A cysteine sits among the helices on one face of a HEPN domain-containing protein from Oscillatoriophycideae, with greasy side chains around it and charged ones close by. That face is the target for a 125-residue nanobody.

Target sequence: MTFNWEDYLTLATELFGESSTSSIQEARFRSAISRAYYAAFNQARIFLESRDKVIIPSVNVHKYVISQFQTSLDNRRHKIGNCLLVLRVYRNQADYDPDIIIKNETCQEALVLARRIILSLDNL

Starting nanobody: QVQLVESGGGLVQAGGSLRLSCAASGRLFEYFAMGWFRQAPGKEREFVAAIESDPDNTYYADSVKGRFTISRDNAKNTVYLQMNSLKPEDTAVYYCAAKPDLDDFLGEPRAYFYWGQGTQVTVSS

Predicted complex (target, then binder):
Amino acid sequence: MTFNWEDYLTLATELFGESSTSSIQEARFRSAISRAYYAAFNQARIFLESRDKVIIPSVNVHKYVISQFQTSLDNRRHKIGNCLLVLRVYRNQADYDPDIIIKNETCQEALVLARRIILSLDNL
Amino acid sequence: QVQLVESGGGLVQAGGSLRLSCAASGRLFEYFAMGWFRQAPGKEREFVAAIESDPDNTYYADSVKGRFTISRDNAKNTVYLQMNSLKPEDTAVYYCAAKPDLDDFLGEPRAYFYWGQGTQVTVSS
């Protein structure tokens, strides 16, 4: 059975929904943002492999996947690439920036963006 | 995160002009679609104009088409609404808003992630 990367978005939603009174609430938000990014990223990667028959390199995978969408002449793909870049910035803040404050609204926005990217991929 | 601050509102006589500005903070501005909405007392917030991340792609409510022009300057992280031939029915609080430039819901307030605090425009007859 092949792992369903959308389960990362399900997990992110659960982390967001269960964090209202947690002593590690921000850690839950940061984790949710990170999982939301990887859900959208891996769905985009699978799209390139299955639809475009692209061979994904073993290094700089995130940059490569995003650039394939950003440089496309298809306006829909171009927008998906830009939004993946935005979501990746949110993930980098969540994973690596200890000085930024990650609030409920920030987490919710990342989850919505991830869902919209996945839906947009499905409609290509 | 994007924070939005509107300016340029005020009192103007019918037939006059105003230019609204919306200053955005954050390095991701160029990837967002931007919109202007307005709300008169006792009414629902209504769509005025939107601009995609591509500045050539603009959209207008029928009630303002031909009178209002939306534009953006990505180098200044700023969106503008040039309002000409103003009418008393244009009186409202005007809000700048931002959404990911991904889908076609430019006129739907619920699609927008970030909102300014609003700037009052009052058009006297």
């Amino acid at each position: 059975m092949t792992f369903n990367w959308e389960d990362y978005l399900t997990l992110a939603t659960e982390l967001f929904g269960e964090s209202s009174t947690s002593s590690i609430q921000e850690a839950r938000f940061r984790s949710a943002i990170s999982r939301a990014y990887y859900a959208a990223f891996n769905q985009a990667r699978i799209f390139l492999e299955s639809r475009d028959k692209v061979i994904i390199p073993s290094v700089n995978v995130h940059k490569y996947v995003i650039s394939q969408f950003q440089t496309s002449l298809d306006n829909r793909r171009h927008k998906i690439g830009n939004c993946l870049l935005v979501l990746r910035v949110y993930r980098n803040q969540a994973d690596y920036d200890p000085d930024i404050i990650i609030k409920n609204e920030t987490c919710q926005e990342a989850l919505v963006l991830a869902r919209r990217i996945i839906l947009s991929l499905d409609n290509l | 995160q994007v924070q939005l601050v509107e300016s340029g509102g005020g009192l103007v006589q019918a037939g006059g002009s105003l230019r609204l500005s919306c200053a955005a903070s954050g390095r991701l501005f160029e990837y967002f679609a931007m919109g202007w909405f307005r709300q008169a007392p006792g009414k629902e917030r209504e769509f005025v104009a939107a601009i995609e991340s591509d500045p050539d792609n603009t959209y207008y409510a029928d009630s303002v088409k031909g009178r209002f022009t939306i534009s953006r300057d990505n180098a200044k992280n700023t969106v503008y609404l040039q309002m000409n031939s103003l009418k008393p029915e244009d009186t409202a609080v005007y809000y700048c808003a931002a959404k990911p430039d991904l889908d076609d819901f430019l006129g739907e307030p619920r699609a927008y992630f970030y909102w300014g605090q609003g700037t009052q425009v009052t058009v006297s007859s």

Both the structures and the changes in binding come from computation, not measurement. Residues are numbered sequentially along each chain, not by an antibody scheme. Each variant is compared with the baseline, the best design so far, which at first is the starting nanobody.

## F113K

In terms of binding, is the F113K variant an improvement or a regression over the baseline?

Prediction: A large regression.

The binder's Phe113, in CDR3, packs against the target's Glu109, Val112 and Leu113. With lysine there, the complex cannot be modelled with confidence. Although a positive charge might seem to suit Glu109, the two hydrophobic neighbours probably need the broad nonpolar surface of the ring.

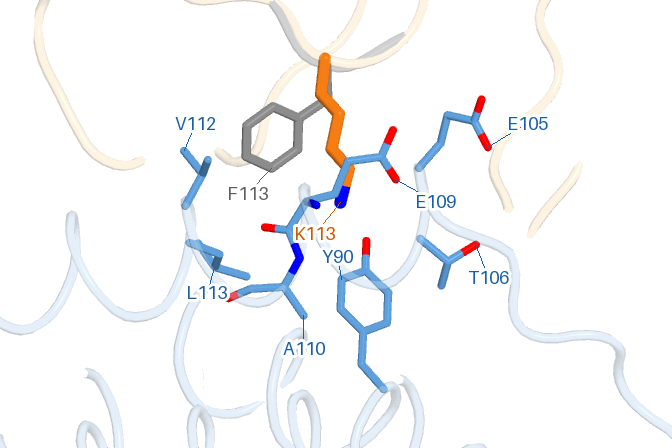
F113K laid onto the earlier pose near target Glu109, Val112 and Leu113, with the old side chain gray, the new one orange and target residues blue. These views use one predicted model apiece and draw its polar contacts as dashes; some don't hold up in repeat predictions, and the text doesn't count them.

## F32N+D101N

Is the F32N+D101N variant affinity-enhancing, affinity-reducing or neutral?

Prediction: Strongly affinity-reducing.

In the baseline, Phe32 of CDR1 rests on the target's Val86, while Asp101 of CDR3 packs against the target's Lys79 and forms a salt bridge with it. The variant has no reliable pose. One edit puts a polar amide where a hydrophobic contact was and the other removes a charge, so either could be responsible.

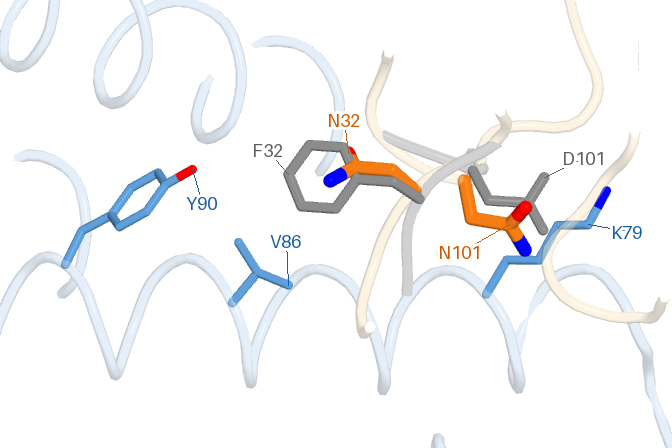
F32N+D101N laid onto the earlier pose, with target Lys79, Val86 and Tyr90.

## R110Y

How would you characterise the impact of R110Y on the bound state?

Prediction: The bound state is essentially unaltered.

Arg110 in CDR3 only grazes the target's Arg116, and tyrosine makes no lasting contact at all. Removing a positive charge near another might be expected to help, but this position seems too peripheral to matter. The baseline stays.

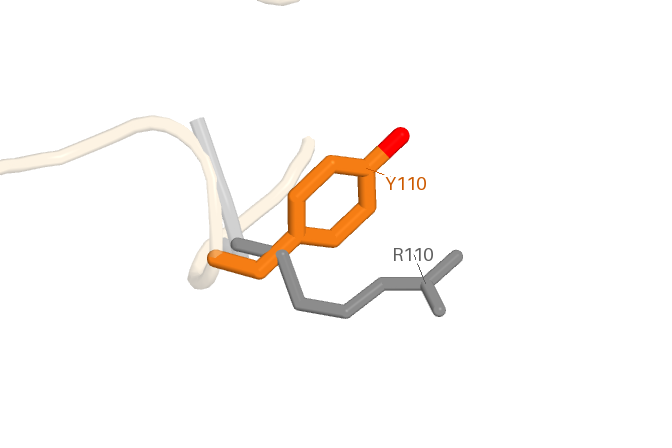
R110Y, with no target residue close enough to be drawn.

## Y114K

Does Y114K weaken the interaction between binder and target?

Prediction: No, the interaction is essentially unaffected.

Tyr114 in CDR3 hydrogen-bonds to the target's Tyr90 and Glu109 and also packs on the glutamate. Lysine replaces all this with a salt bridge to Glu109, while the binder's Leu28 picks up contact with Tyr90. The gains appear to offset the losses, and the edit is not kept.

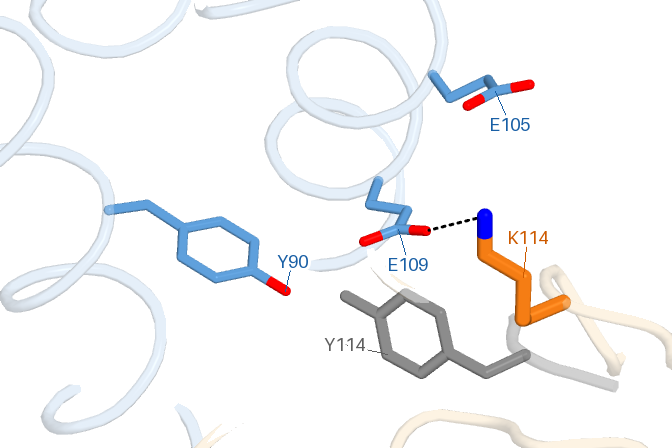
Y114K beside target Tyr90, Glu105 and Glu109.

## L28P+F113L

Does L28P+F113L hurt the nanobody's binding?

Prediction: Yes, it hurts binding badly.

Leu28 in CDR1 normally covers the target's Val86 and Val89, and Phe113 covers the patch around the target's Val112. After both edits, no trustworthy pose emerges. Proline may distort CDR1, and leucine offers less surface than phenylalanine, but this pair cannot tell us which matters more.

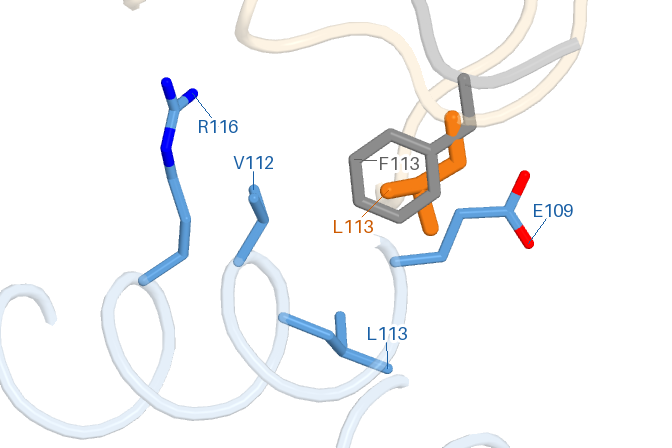
The F113L edit beside target Glu109, Val112, Leu113 and Arg116.

## Y114N

Would dropping Y114N from the panel mean missing a better binder?

Prediction: No, it binds about the same.

Asparagine keeps the hydrogen bond to the target's Glu109 but gives up the ring's packing and the bond to the target's Tyr90. The binder's Leu28 again reaches Tyr90, while its Phe113 loses touch with the target's Leu113. Position 114 seems to accept quite different side chains that can engage Glu109. The baseline is unchanged.

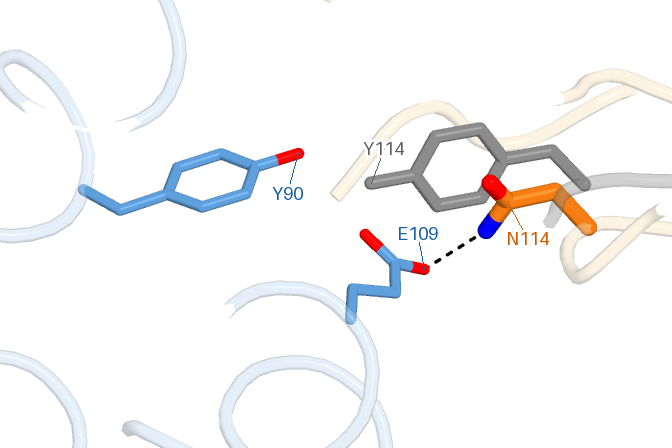
Y114N beside target Tyr90 and Glu109.

## Y31H

Is Y31H an improvement or a regression in binding?

Prediction: A large regression.

Tyr31 in CDR1 lies across the target's Asn82, Leu85 and Val86. Histidine is aromatic too, yet it leaves the binder without a confident placement. Its smaller, more polar ring is probably a poor cover for this largely hydrophobic stretch of helix.

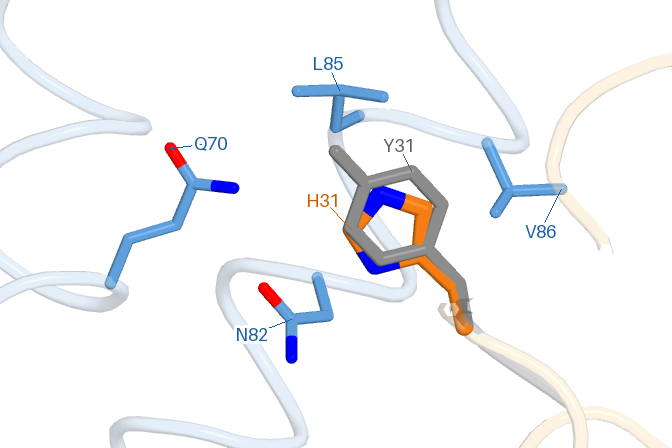
Y31H laid onto the earlier pose, with target Gln70, Asn82, Leu85 and Val86.

## A111V

Should A111V be classed as affinity-enhancing, affinity-reducing or neutral?

Prediction: Neutral.

Ala111 in CDR3 just brushes the target's Arg116, and the larger valine packs against it. An extra contact need not improve a design: a small nonpolar touch on a flexible, charged side chain may be worth little. Alanine stays.

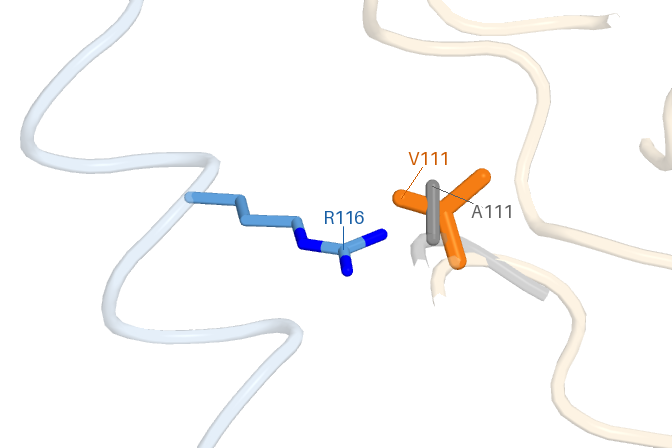
A111V beside target Arg116.

## L28I+L102W

What does L28I+L102W do to the bound state?

Prediction: The bound state is strongly destabilised.

Leu102 in CDR3 nestles among the target's Lys79, Ile80, Cys83, Arg116, Ile117 and Ser120, a pocket between helices. Tryptophan may well be too bulky for it. Isoleucine at binder position 28 also changes the shape presented to the target's Val86 and Val89. With no dependable pose and both edits made together, the cause remains open.

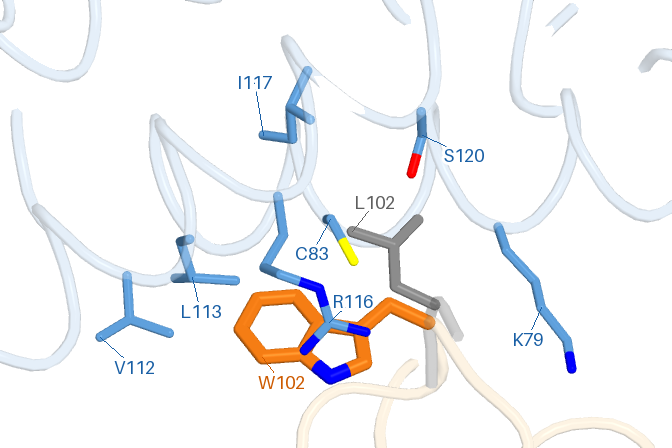
The L102W edit among target residues including Lys79, Cys83, Arg116 and Ile117.

## Y31F+D101G

Does Y31F+D101G weaken the interaction?

Prediction: Yes, it weakens it severely.

Phenylalanine keeps the ring that Tyr31 lays on the target's Asn82, Leu85 and Val86, dropping only the hydroxyl. Glycine removes the whole Asp101 side chain that pairs with the target's Lys79. The pose becomes too uncertain to read. Both variants lacking Asp101 fare poorly, which suggests the salt bridge matters, though neither isolates it.

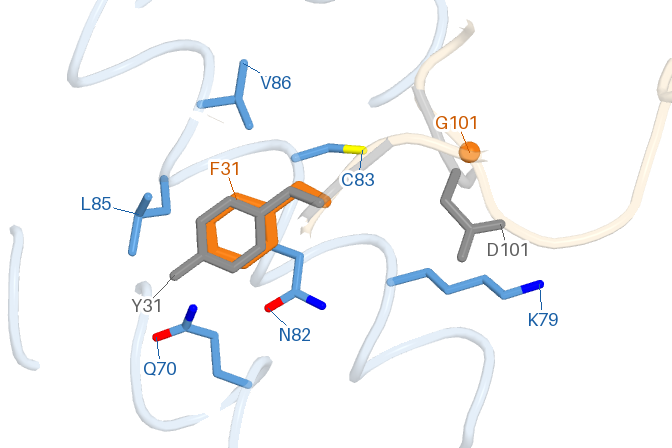
Y31F+D101G laid onto the earlier pose, with target residues including Lys79, Asn82, Leu85 and Val86.

## D103S+G107E

Does D103S+G107E hurt binding?

Prediction: No, it helps.

Both edits lie in CDR3. Asp103 forms a salt bridge with the target's Arg116, whereas serine hydrogen-bonds to the target's Lys79. Position 107 has no persistent target contact as either glycine or glutamate. The new hydrogen bond may contribute, as may a change in the loop's shape, but neither edit can claim the credit alone. Both are carried into the new baseline.

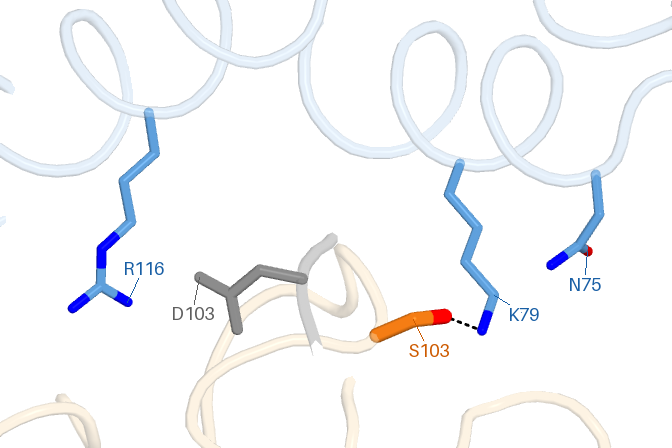
The D103S edit with target Asn75, Lys79 and Arg116.

## S103Q

Would leaving S103Q out mean missing a better binder?

Prediction: No, binding declines sharply.

Glutamine loses the hydrogen bond that Ser103 makes to the target's Lys79 and only skims the target's Arg116, Leu119 and Ser120. Aspartate and serine each find a charged partner from this position, while the longer glutamine apparently cannot settle on one. Serine stays.

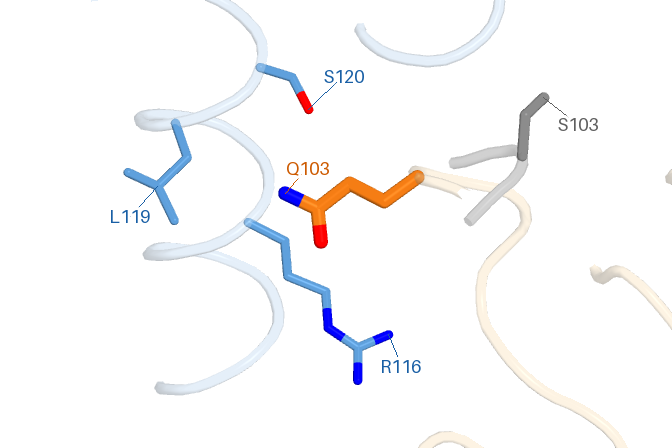
S103Q near target Arg116, Leu119 and Ser120, with the old binder laid onto the new pose.

## L102F

For binding, is L102F a step up or down from the baseline?

Prediction: A large step down.

In this baseline, Leu102 packs on the target's Lys79, Ile80, Cys83 and Arg116. Phenylalanine holds on to only Cys83 and Arg116, and the binder's Leu28 comes away from the target's Val86. The ring probably fits the pocket poorly and shifts the binder. This single edit also makes tryptophan a plausible culprit in L28I+L102W.

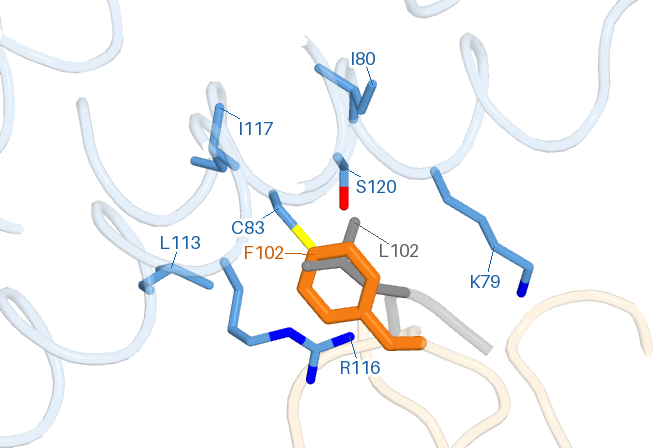
L102F among target residues including Lys79, Ile80, Cys83 and Arg116.

## D56G

Is D56G affinity-enhancing, affinity-reducing or neutral?

Prediction: Affinity-enhancing.

Position 56 in CDR2 makes no steady contact with the target before or after the edit, so its own contacts do not explain the result. Nearby, however, the binder's Asp54 gains a hydrogen bond to the target's His78. Glycine may let the loop bend into a shape that allows this. The edit joins the baseline.

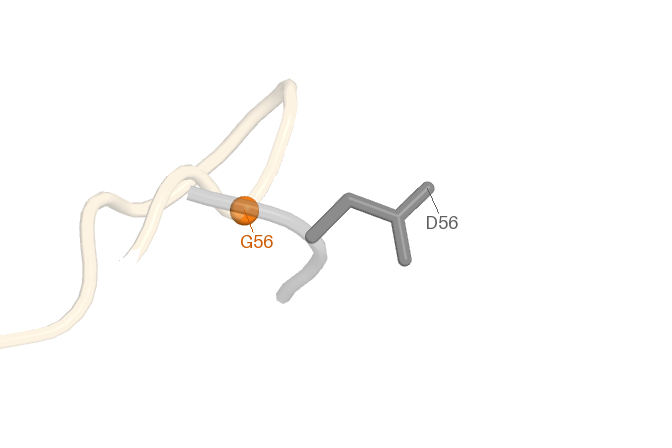
D56G, with no target residue close enough to be drawn.

## Y114H

How does Y114H affect the bound state?

Prediction: The bound state is stabilised.

Like Tyr114, histidine both hydrogen-bonds to and packs on the target's Glu109, though it drops the bond to the target's Tyr90. The neighbouring binder residue Phe113 gains contact with the target's Gln108. A compact ring may preserve packing that lysine and asparagine lack while letting its neighbour adjust, although those two were tried on an earlier baseline. The edit is kept.

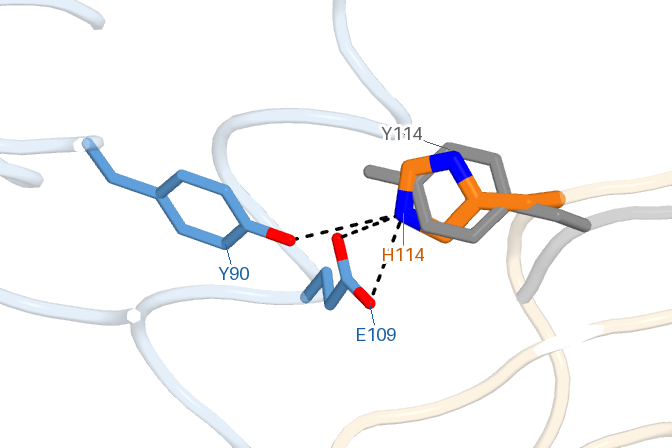
Y114H beside target Tyr90 and Glu109.

## What this target wants

The best design carries D56G+D103S+G107E+Y114H. It has a confidently modelled interface and is predicted to bind far better than the starting nanobody.

Final sequence: QVQLVESGGGLVQAGGSLRLSCAASGRLFEYFAMGWFRQAPGKEREFVAAIESDPGNTYYADSVKGRFTISRDNAKNTVYLQMNSLKPEDTAVYYCAAKPDLSDFLEEPRAYFHWGQGTQVTVSS

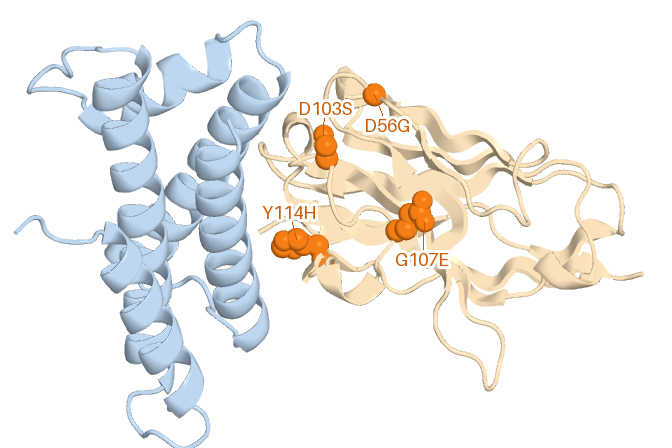
The final complex, with the target pale blue, the binder pale orange and the side chains that differ from the start as orange spheres.

The predictions favor keeping the hydrophobic anchors: leucine at binder position 102 in the target's Cys83 pocket, tyrosine at 31 over Leu85 and Val86, and phenylalanine at 113 against Val112. The binder's Leu28 and Phe32 complete the cover over Val86, though neither was edited alone.

Around that core, they favor acidic and small polar partners. In the final model, the binder's Glu52, Asp101 and Ser103 engage the target's Lys79, Asp104 pairs with Arg116, Asp54 bonds to His78, and His114 holds Glu109. Glycine at binder position 56 appears to help indirectly. The binder's Lys99 remains near the like-charged Arg116, a possible weakness that is untested.

The edits to avoid, by these predictions, are an aromatic ring at 102, lysine at 113, histidine at 31 and glutamine at 103. Removing Asp101 looks risky too, while the substitutions tried at 110 and 111 offer little.